# Side-chain changes in a minibinder against a Bacillota helix-turn-helix protein

The target is a helix-turn-helix protein from Bacillota.

Target sequence: MLNEKIKLFMRERGIKQSFLKNKLGMTASTCNAMLNGNRGISAEEYFKICDALKVPLDYFKDIENEEV

Starting binder: GPDEEVVQLLVEAAEDKKNGDPKVKEKIEKLKKMEQSKEAIKEAFKNYPDKTFYIAQVIEMLVDPEVEELLDDALDELFMEN

Computed backbone of the complex, before any changes:
């Protein structure tokens, strides 16, 4: 699940939810819901997440592969 | 418990805000003076995980930077604990 991979990446590096929220211009409630899988992640949001976390767009790519 | 008291105060403050009732300011100041408000918010999220979005939105409705900081801190701590 994409949200779980993003959460794990952030926890491993000590990256706070509030950091990502501020980078994306989201409310705390929206960002928390996104990271916990209670709302979807749009393509635009995904690009912003990768930019904020300084990873290439294919870093979480196995989420895009439904056979895996 | 203290989590129940803080959540009730938050809901009452949000209702005051919607109604334009000046009592909202008194309730916000009470929240700021409660030394355990962050921990109470954290505990409420642990006890009622299905209400996290609602409670967070209630806090955001108050549009108070210090109360929003309590929310951010509570969610950040829970995020790192899980």

Every structure and outcome here is a computed prediction, not a laboratory measurement.

## 1. Phe53→His/Ala56→Tyr/Phe79→Gln

Against the target, Phe53→His/Ala56→Tyr/Phe79→Gln makes for a far worse predicted binder than the starting design, our first baseline. In that design, binder Phe53 and Ala56 on helix 4 rest against target Ser29, with Phe53 also reaching Ala33. Binder Phe79 on helix 5 lies against target Lys7, Met10 and Arg11. The mutant cannot be placed reliably, so lost nonpolar packing and crowding by Tyr56 are only possible causes.

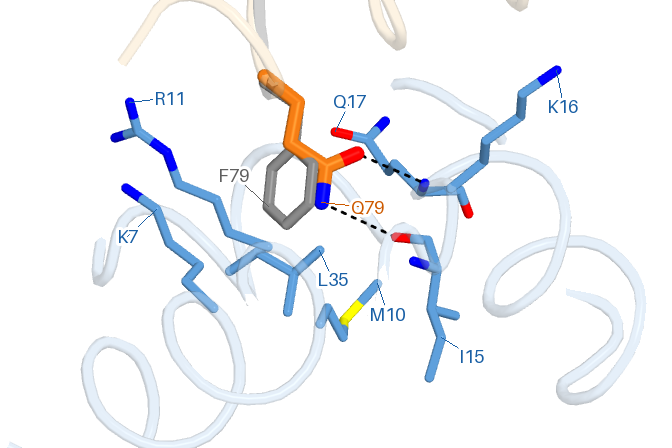
Phe79→Gln near target Lys7, Met10 and Arg11, with the old side chain gray, the new one orange and the target's residues blue. Only one of the repeated predictions is pictured each time, with dashes for its possible hydrogen bonds; the text goes by what most predictions agree on, which may be fewer bonds.

## 2. Phe53→Ser/Gln57→Glu/Val63→Gly

The Phe53→Ser/Gln57→Glu/Val63→Gly mutant is built from the same baseline and is predicted to bind about as well. Binder Ser53 only grazes target Ser29, giving up the ring's packing on Ser29 and Ala33. Position 57 brushes target Ser29 before and after, and loop position 63 has no lasting contact either way. The contacts do not explain why the lost packing is tolerated, and the changes are not kept.

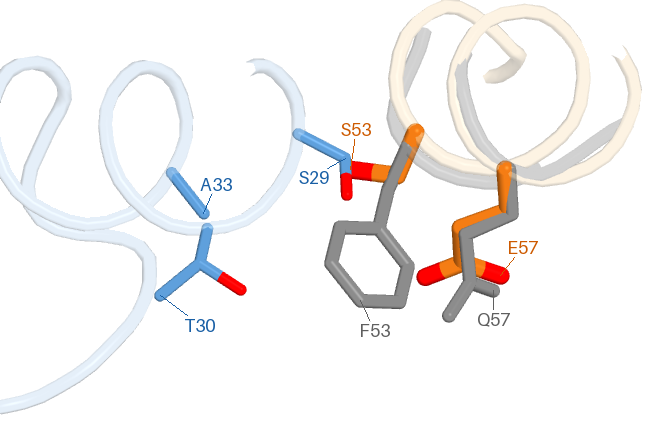
Phe53→Ser/Gln57→Glu beside target Ser29, Thr30 and Ala33.

## 3. Phe79→Tyr

The Phe79→Tyr mutant's predicted affinity is far lower than the baseline's. Binder Tyr79 still lies against target Lys7 and Arg11 and adds hydrogen bonds to their backbone, but the packing on target Met10 is gone. A methionine and the hydrocarbon stems of lysine and arginine suit a nonpolar ring. The hydroxyl may pull the ring out of that seat, at a cost the new bonds do not repay.

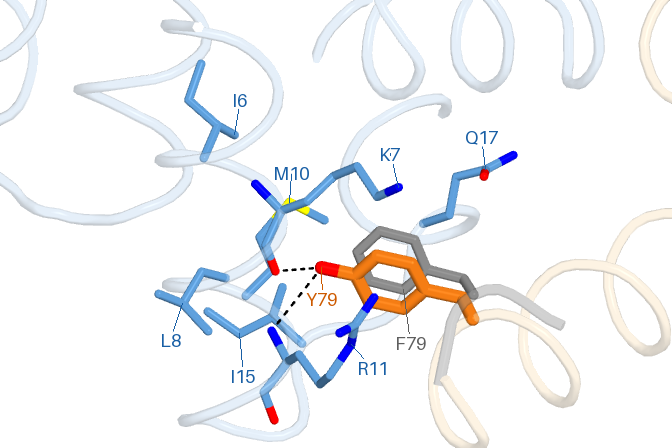
Phe79→Tyr among target Lys7, Met10, Arg11 and their neighbours.

## 4. Gln8→Asn/Glu43→Ala/Asn82→Gln

Set against the baseline, Gln8→Asn/Glu43→Ala/Asn82→Gln is predicted to bind more strongly, and all three changes carry forward. Binder positions 8 and 43, on helices 1 and 3, have no persistent target contact. At the binder's C-terminus, Asn82's backbone hydrogen bond to target Arg11 gives way to Gln82 packing against that residue. Binder Phe53 also loses touch with target Ala33. Glutamine's extra methylene may help it lie along the arginine, but no change can be credited alone.

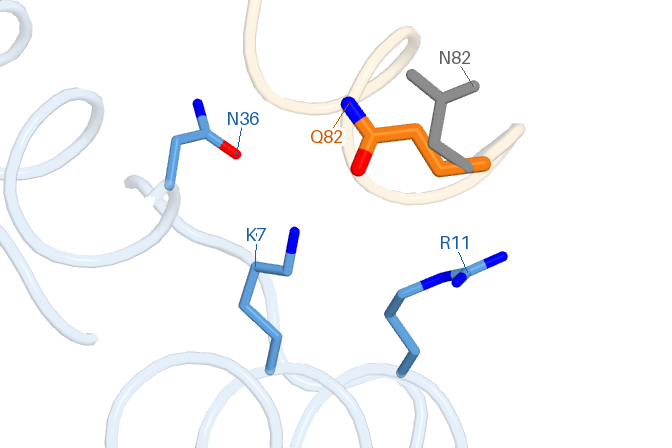
Asn82→Gln with target Lys7, Arg11 and Asn36.

## 5. Asp72→Leu

The computed effect of Asp72→Leu on the new baseline is strongly unfavorable for binding. Binder Asp72, on helix 5, sits against target Ser18 and forms a salt bridge with target Lys21. Leucine keeps only an uncharged contact with the lysine. Binder Leu71 also leaves target Ala28, while Phe53 and Phe79 pick up target Ala33 and Gln17, respectively. The missing charge pair probably outweighs those gains.

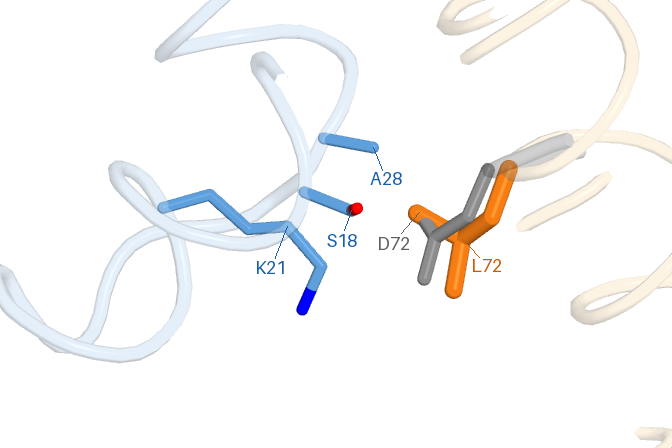
Asp72→Leu beside target Ser18, Lys21 and Ala28.

## 6. Gln57→Ala/Asp72→Glu/Asp76→Tyr

With Gln57→Ala/Asp72→Glu/Asp76→Tyr, predicted binding deteriorates sharply versus the baseline. Binder Asp76 normally nestles against target Lys16 and Ser18, hydrogen bonding to Ser18 and to the backbone of Gln17 and Ser18. A short carboxylate suits such a cluster, and a bulky tyrosine probably does not. Glu72 keeps its charge but is longer, and Ala57 shortens a marginal side chain. No dependable complex emerges to separate these effects.

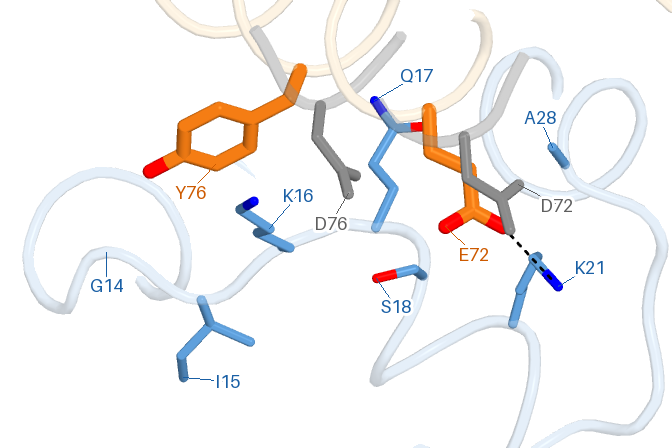
Asp72→Glu/Asp76→Tyr near target Lys16, Gln17, Ser18 and Lys21.

## 7. Glu60→Lys/Leu71→Val/Asp72→Lys

Glu60→Lys/Leu71→Val/Asp72→Lys makes for a far worse modelled binder than the baseline. Binder Glu60, on helix 4, ordinarily hydrogen bonds to target Ser29 and to the backbone of Ala28 and Ser29, while Leu71 leans on target Ala28. Lysine cannot replace a carboxylate as an acceptor, valine has less reach, and binder Lys72 would face the like charge of target Lys21. Any of these could contribute, since the mutant's placement is uncertain.

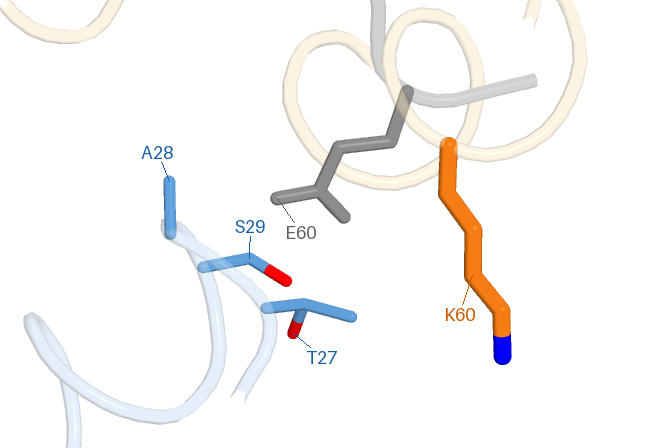
Glu60→Lys near target Thr27, Ala28 and Ser29, with the mutant laid onto the earlier design's pose.

## 8. Gln57→Glu

Built from the baseline, the Gln57→Glu mutant is predicted to be the weaker binder. This helix 4 residue only skims target Ser29, whether amide or acid, so the contacts do not explain the drop. One possibility is that another negative charge a turn away from binder Glu60 is unwelcome. The same change is part of the roughly neutral mutant 2, so its cost may depend on the surrounding sequence.

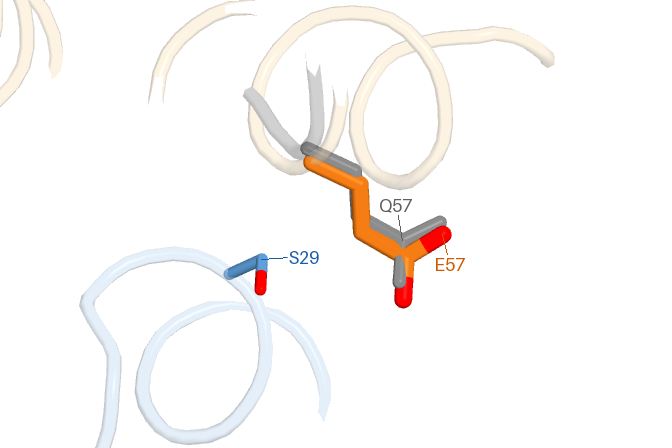
Gln57→Glu beside target Ser29.

## 9. Gly1→Pro

The Gly1→Pro mutant's computed affinity is higher than the baseline's, so Pro1 is carried forward with the changes of mutant 4. Neither residue holds onto the target from the binder's N-terminus. Elsewhere, binder Phe53 regains target Ala33. Proline restricts the backbone and might act indirectly, but the contacts establish no mechanism.

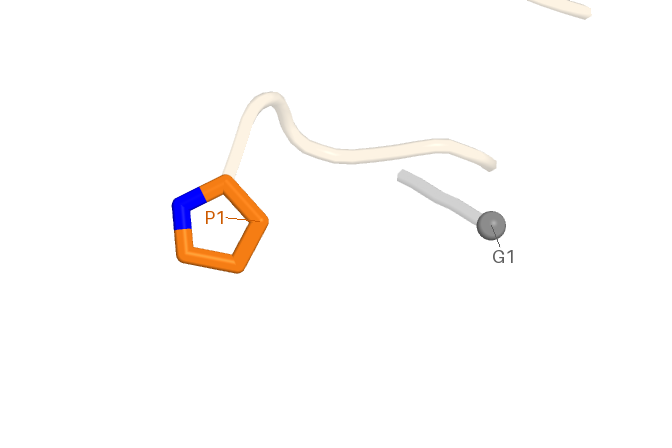
Gly1→Pro, with the old binder laid onto the new pose and no target residue close enough to draw.

## 10. Val11→Gly/Thr52→Ser/Phe53→Ser

Versus the updated baseline, Val11→Gly/Thr52→Ser/Phe53→Ser is much weaker in predicted binding. Binder position 53 lets go of target Ser29 and Ala33, and position 52 loses its faint touch on target Asn32, although Glu60 gains packing on target Thr27. Position 11 stays off the interface, but glycine may loosen helix 1. Losing the ring may matter too, though mutant 2 tolerates that in another sequence.

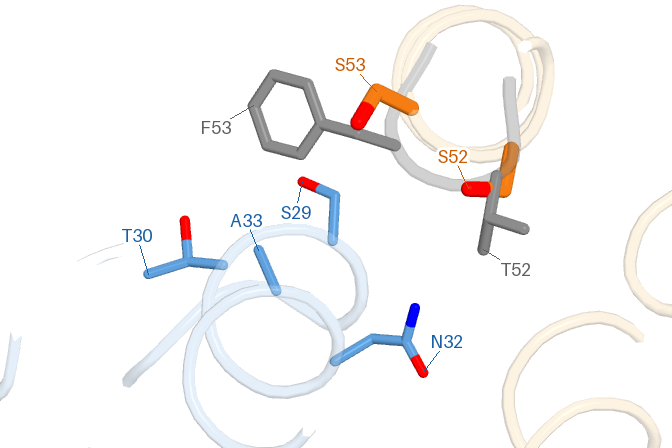
Thr52→Ser/Phe53→Ser facing target Ser29, Thr30, Asn32 and Ala33.

## 11. Phe53→Ser/Gln57→Glu/Leu78→Val

The expected effect of Phe53→Ser/Gln57→Glu/Leu78→Val on the baseline's binding is highly unfavorable. Binder Ser53 falls short of the target, and Glu57 still just grazes target Ser29. Position 78 has no stable contact before or after, yet nearby Met80 loses target Ile15 and Lys16, and Gln82 loses the backbone hydrogen bond it makes to target Arg11 in this baseline. Valine suits helices less than leucine and may unsettle the end of helix 5, though it is not tested alone.

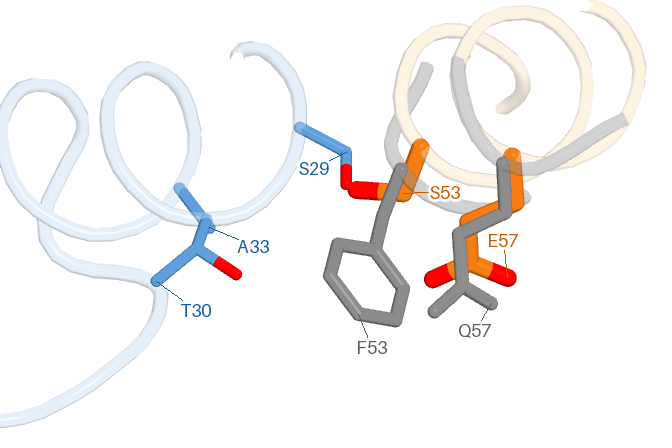
Phe53→Ser/Gln57→Glu near target Ser29, Thr30 and Ala33.

## 12. Thr52→Ser/Phe53→Ser/Gln57→Glu

With Thr52→Ser/Phe53→Ser/Gln57→Glu, modelled binding falls far below the baseline's. All three helix 4 positions disengage, losing the ring's packing on target Ser29 and Ala33 and the light touches on target Asn32 and Ser29. Two of these changes also occur in mutant 2, so the different outcome may reflect the third change in each, or the different baseline.

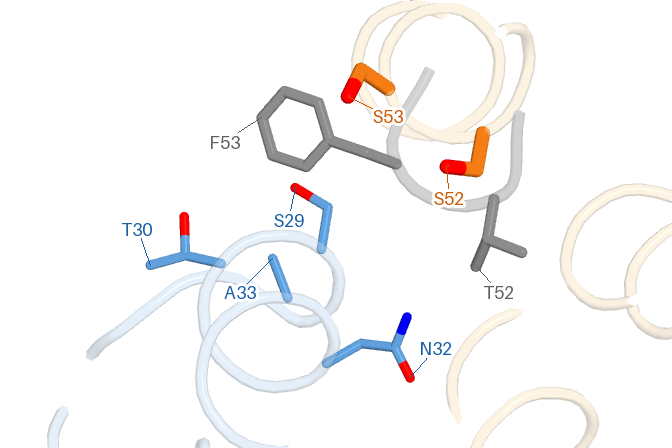
Thr52→Ser/Phe53→Ser alongside target Ser29, Thr30, Asn32 and Ala33.

## 13. Ala56→Gln/Gln57→Asn/Phe79→Tyr

Against the target, Ala56→Gln/Gln57→Asn/Phe79→Tyr makes for a much poorer predicted binder than the baseline. Its bound arrangement is too uncertain to give contacts. Binder Tyr79 is a likely contributor, being costly alone in mutant 3. Gln56 may also crowd target Ser29 where alanine fits, while the part played by Asn57 is unknown.

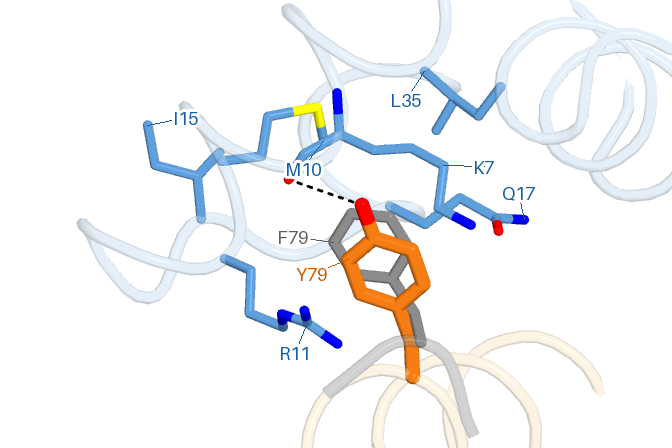
Phe79→Tyr with target Lys7, Met10, Arg11 and nearby residues.

## 14. Leu75→Ala

The Leu75→Ala mutant, built from the baseline, is predicted to be by far the weaker binder. Binder Leu75 reaches from helix 5 to target Ala28 and Asn32, whereas alanine merely brushes target Gln17. Farther along, binder Met80 loses target Ile15 and Lys16, and Gln82 loses its backbone hydrogen bond to target Arg11. Leucine's nonpolar bulk appears both to fill space against the target and to help seat the end of the helix.

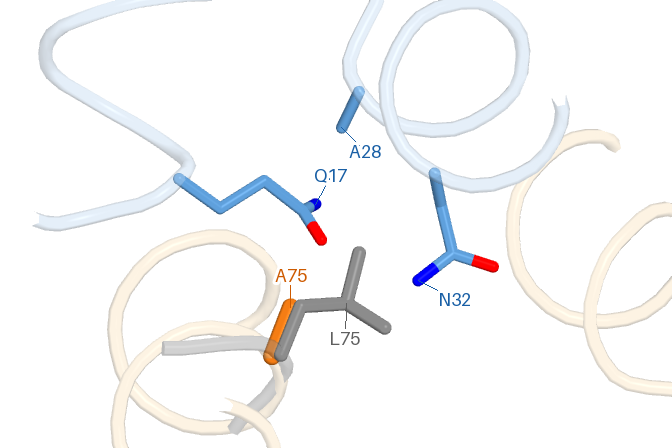
Leu75→Ala near target Gln17, Ala28 and Asn32.

## 15. Phe53→Met/Asp72→Leu/Phe79→Gln

The Phe53→Met/Asp72→Leu/Phe79→Gln mutant's expected affinity is far lower than the baseline's. No trustworthy binding mode is found. Binder Leu72 cannot form the salt bridge to target Lys21 and is damaging alone in mutant 5. Replacing the rings that cover target Ser29 and Met10 with flexible methionine and polar glutamine may add to the loss.

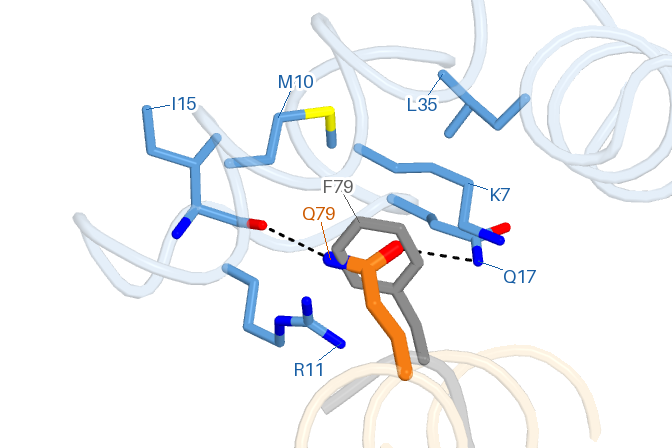
Phe79→Gln among target Lys7, Met10, Arg11 and their neighbours.

## 16. Glu29→Lys/Ser37→Thr/Gln57→Glu

Compared with the baseline, Glu29→Lys/Ser37→Thr/Gln57→Glu gives much weaker predicted binding. Binder Glu29 on helix 2 and Ser37 in a loop have no regular target contact, and Gln57 scarcely meets target Ser29, yet the mutant cannot be positioned with confidence. Glu57 is unfavorable alone in mutant 8, but the contacts do not account for this larger drop.

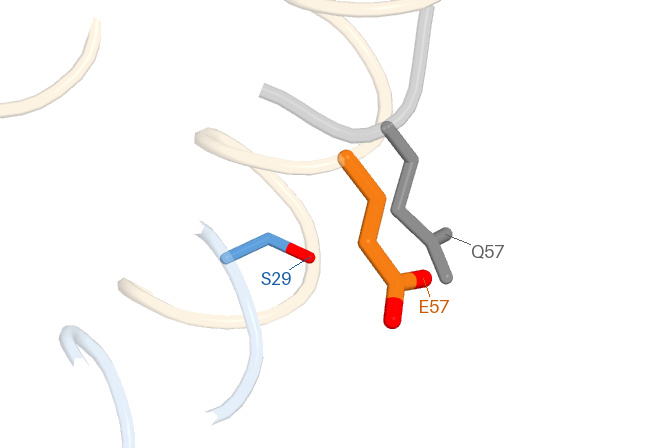
Gln57→Glu next to target Ser29.

## What the target wants from a binder

The best design is mutant 9, which carries Gly1→Pro/Gln8→Asn/Glu43→Ala/Asn82→Gln. It is predicted to bind far better than the start, with a confidently modelled interface.

Final binder: PPDEEVVNLLVEAAEDKKNGDPKVKEKIEKLKKMEQSKEAIKAAFKNYPDKTFYIAQVIEMLVDPEVEELLDDALDELFMEQ

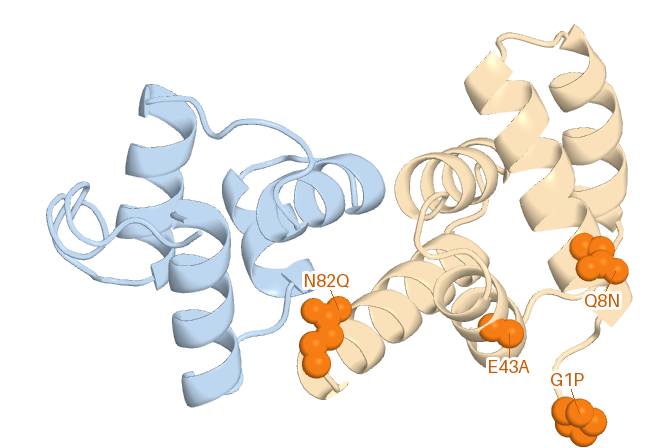
The final complex, with the target pale blue, the binder pale orange and the side chains that differ from the start as orange spheres.

The predictions favor keeping the interface on binder helices 4 and 5. Single changes give the clearest support to three helix 5 residues: acidic Asp72 opposite target Lys21, bulky aliphatic Leu75 against target Ala28 and Asn32, and the nonpolar ring of Phe79 on target Lys7, Met10 and Arg11.

Combined changes suggest keeping carboxylates at binder positions 60 and 76, which bond to the target's backbone and serines around Ser29 and Ser18. They also suggest a small residue at 56 and, depending on context, phenylalanine at 53. Binder Leu71 and Met80 add nonpolar packing, and Gln82 meets target Arg11. The other retained changes lie off the interface, and their roles are unexplained.

The predictions disfavor losing the charge at binder position 72, shrinking Leu75, adding a hydroxyl to Phe79 and, in most settings tried, placing glutamate at 57.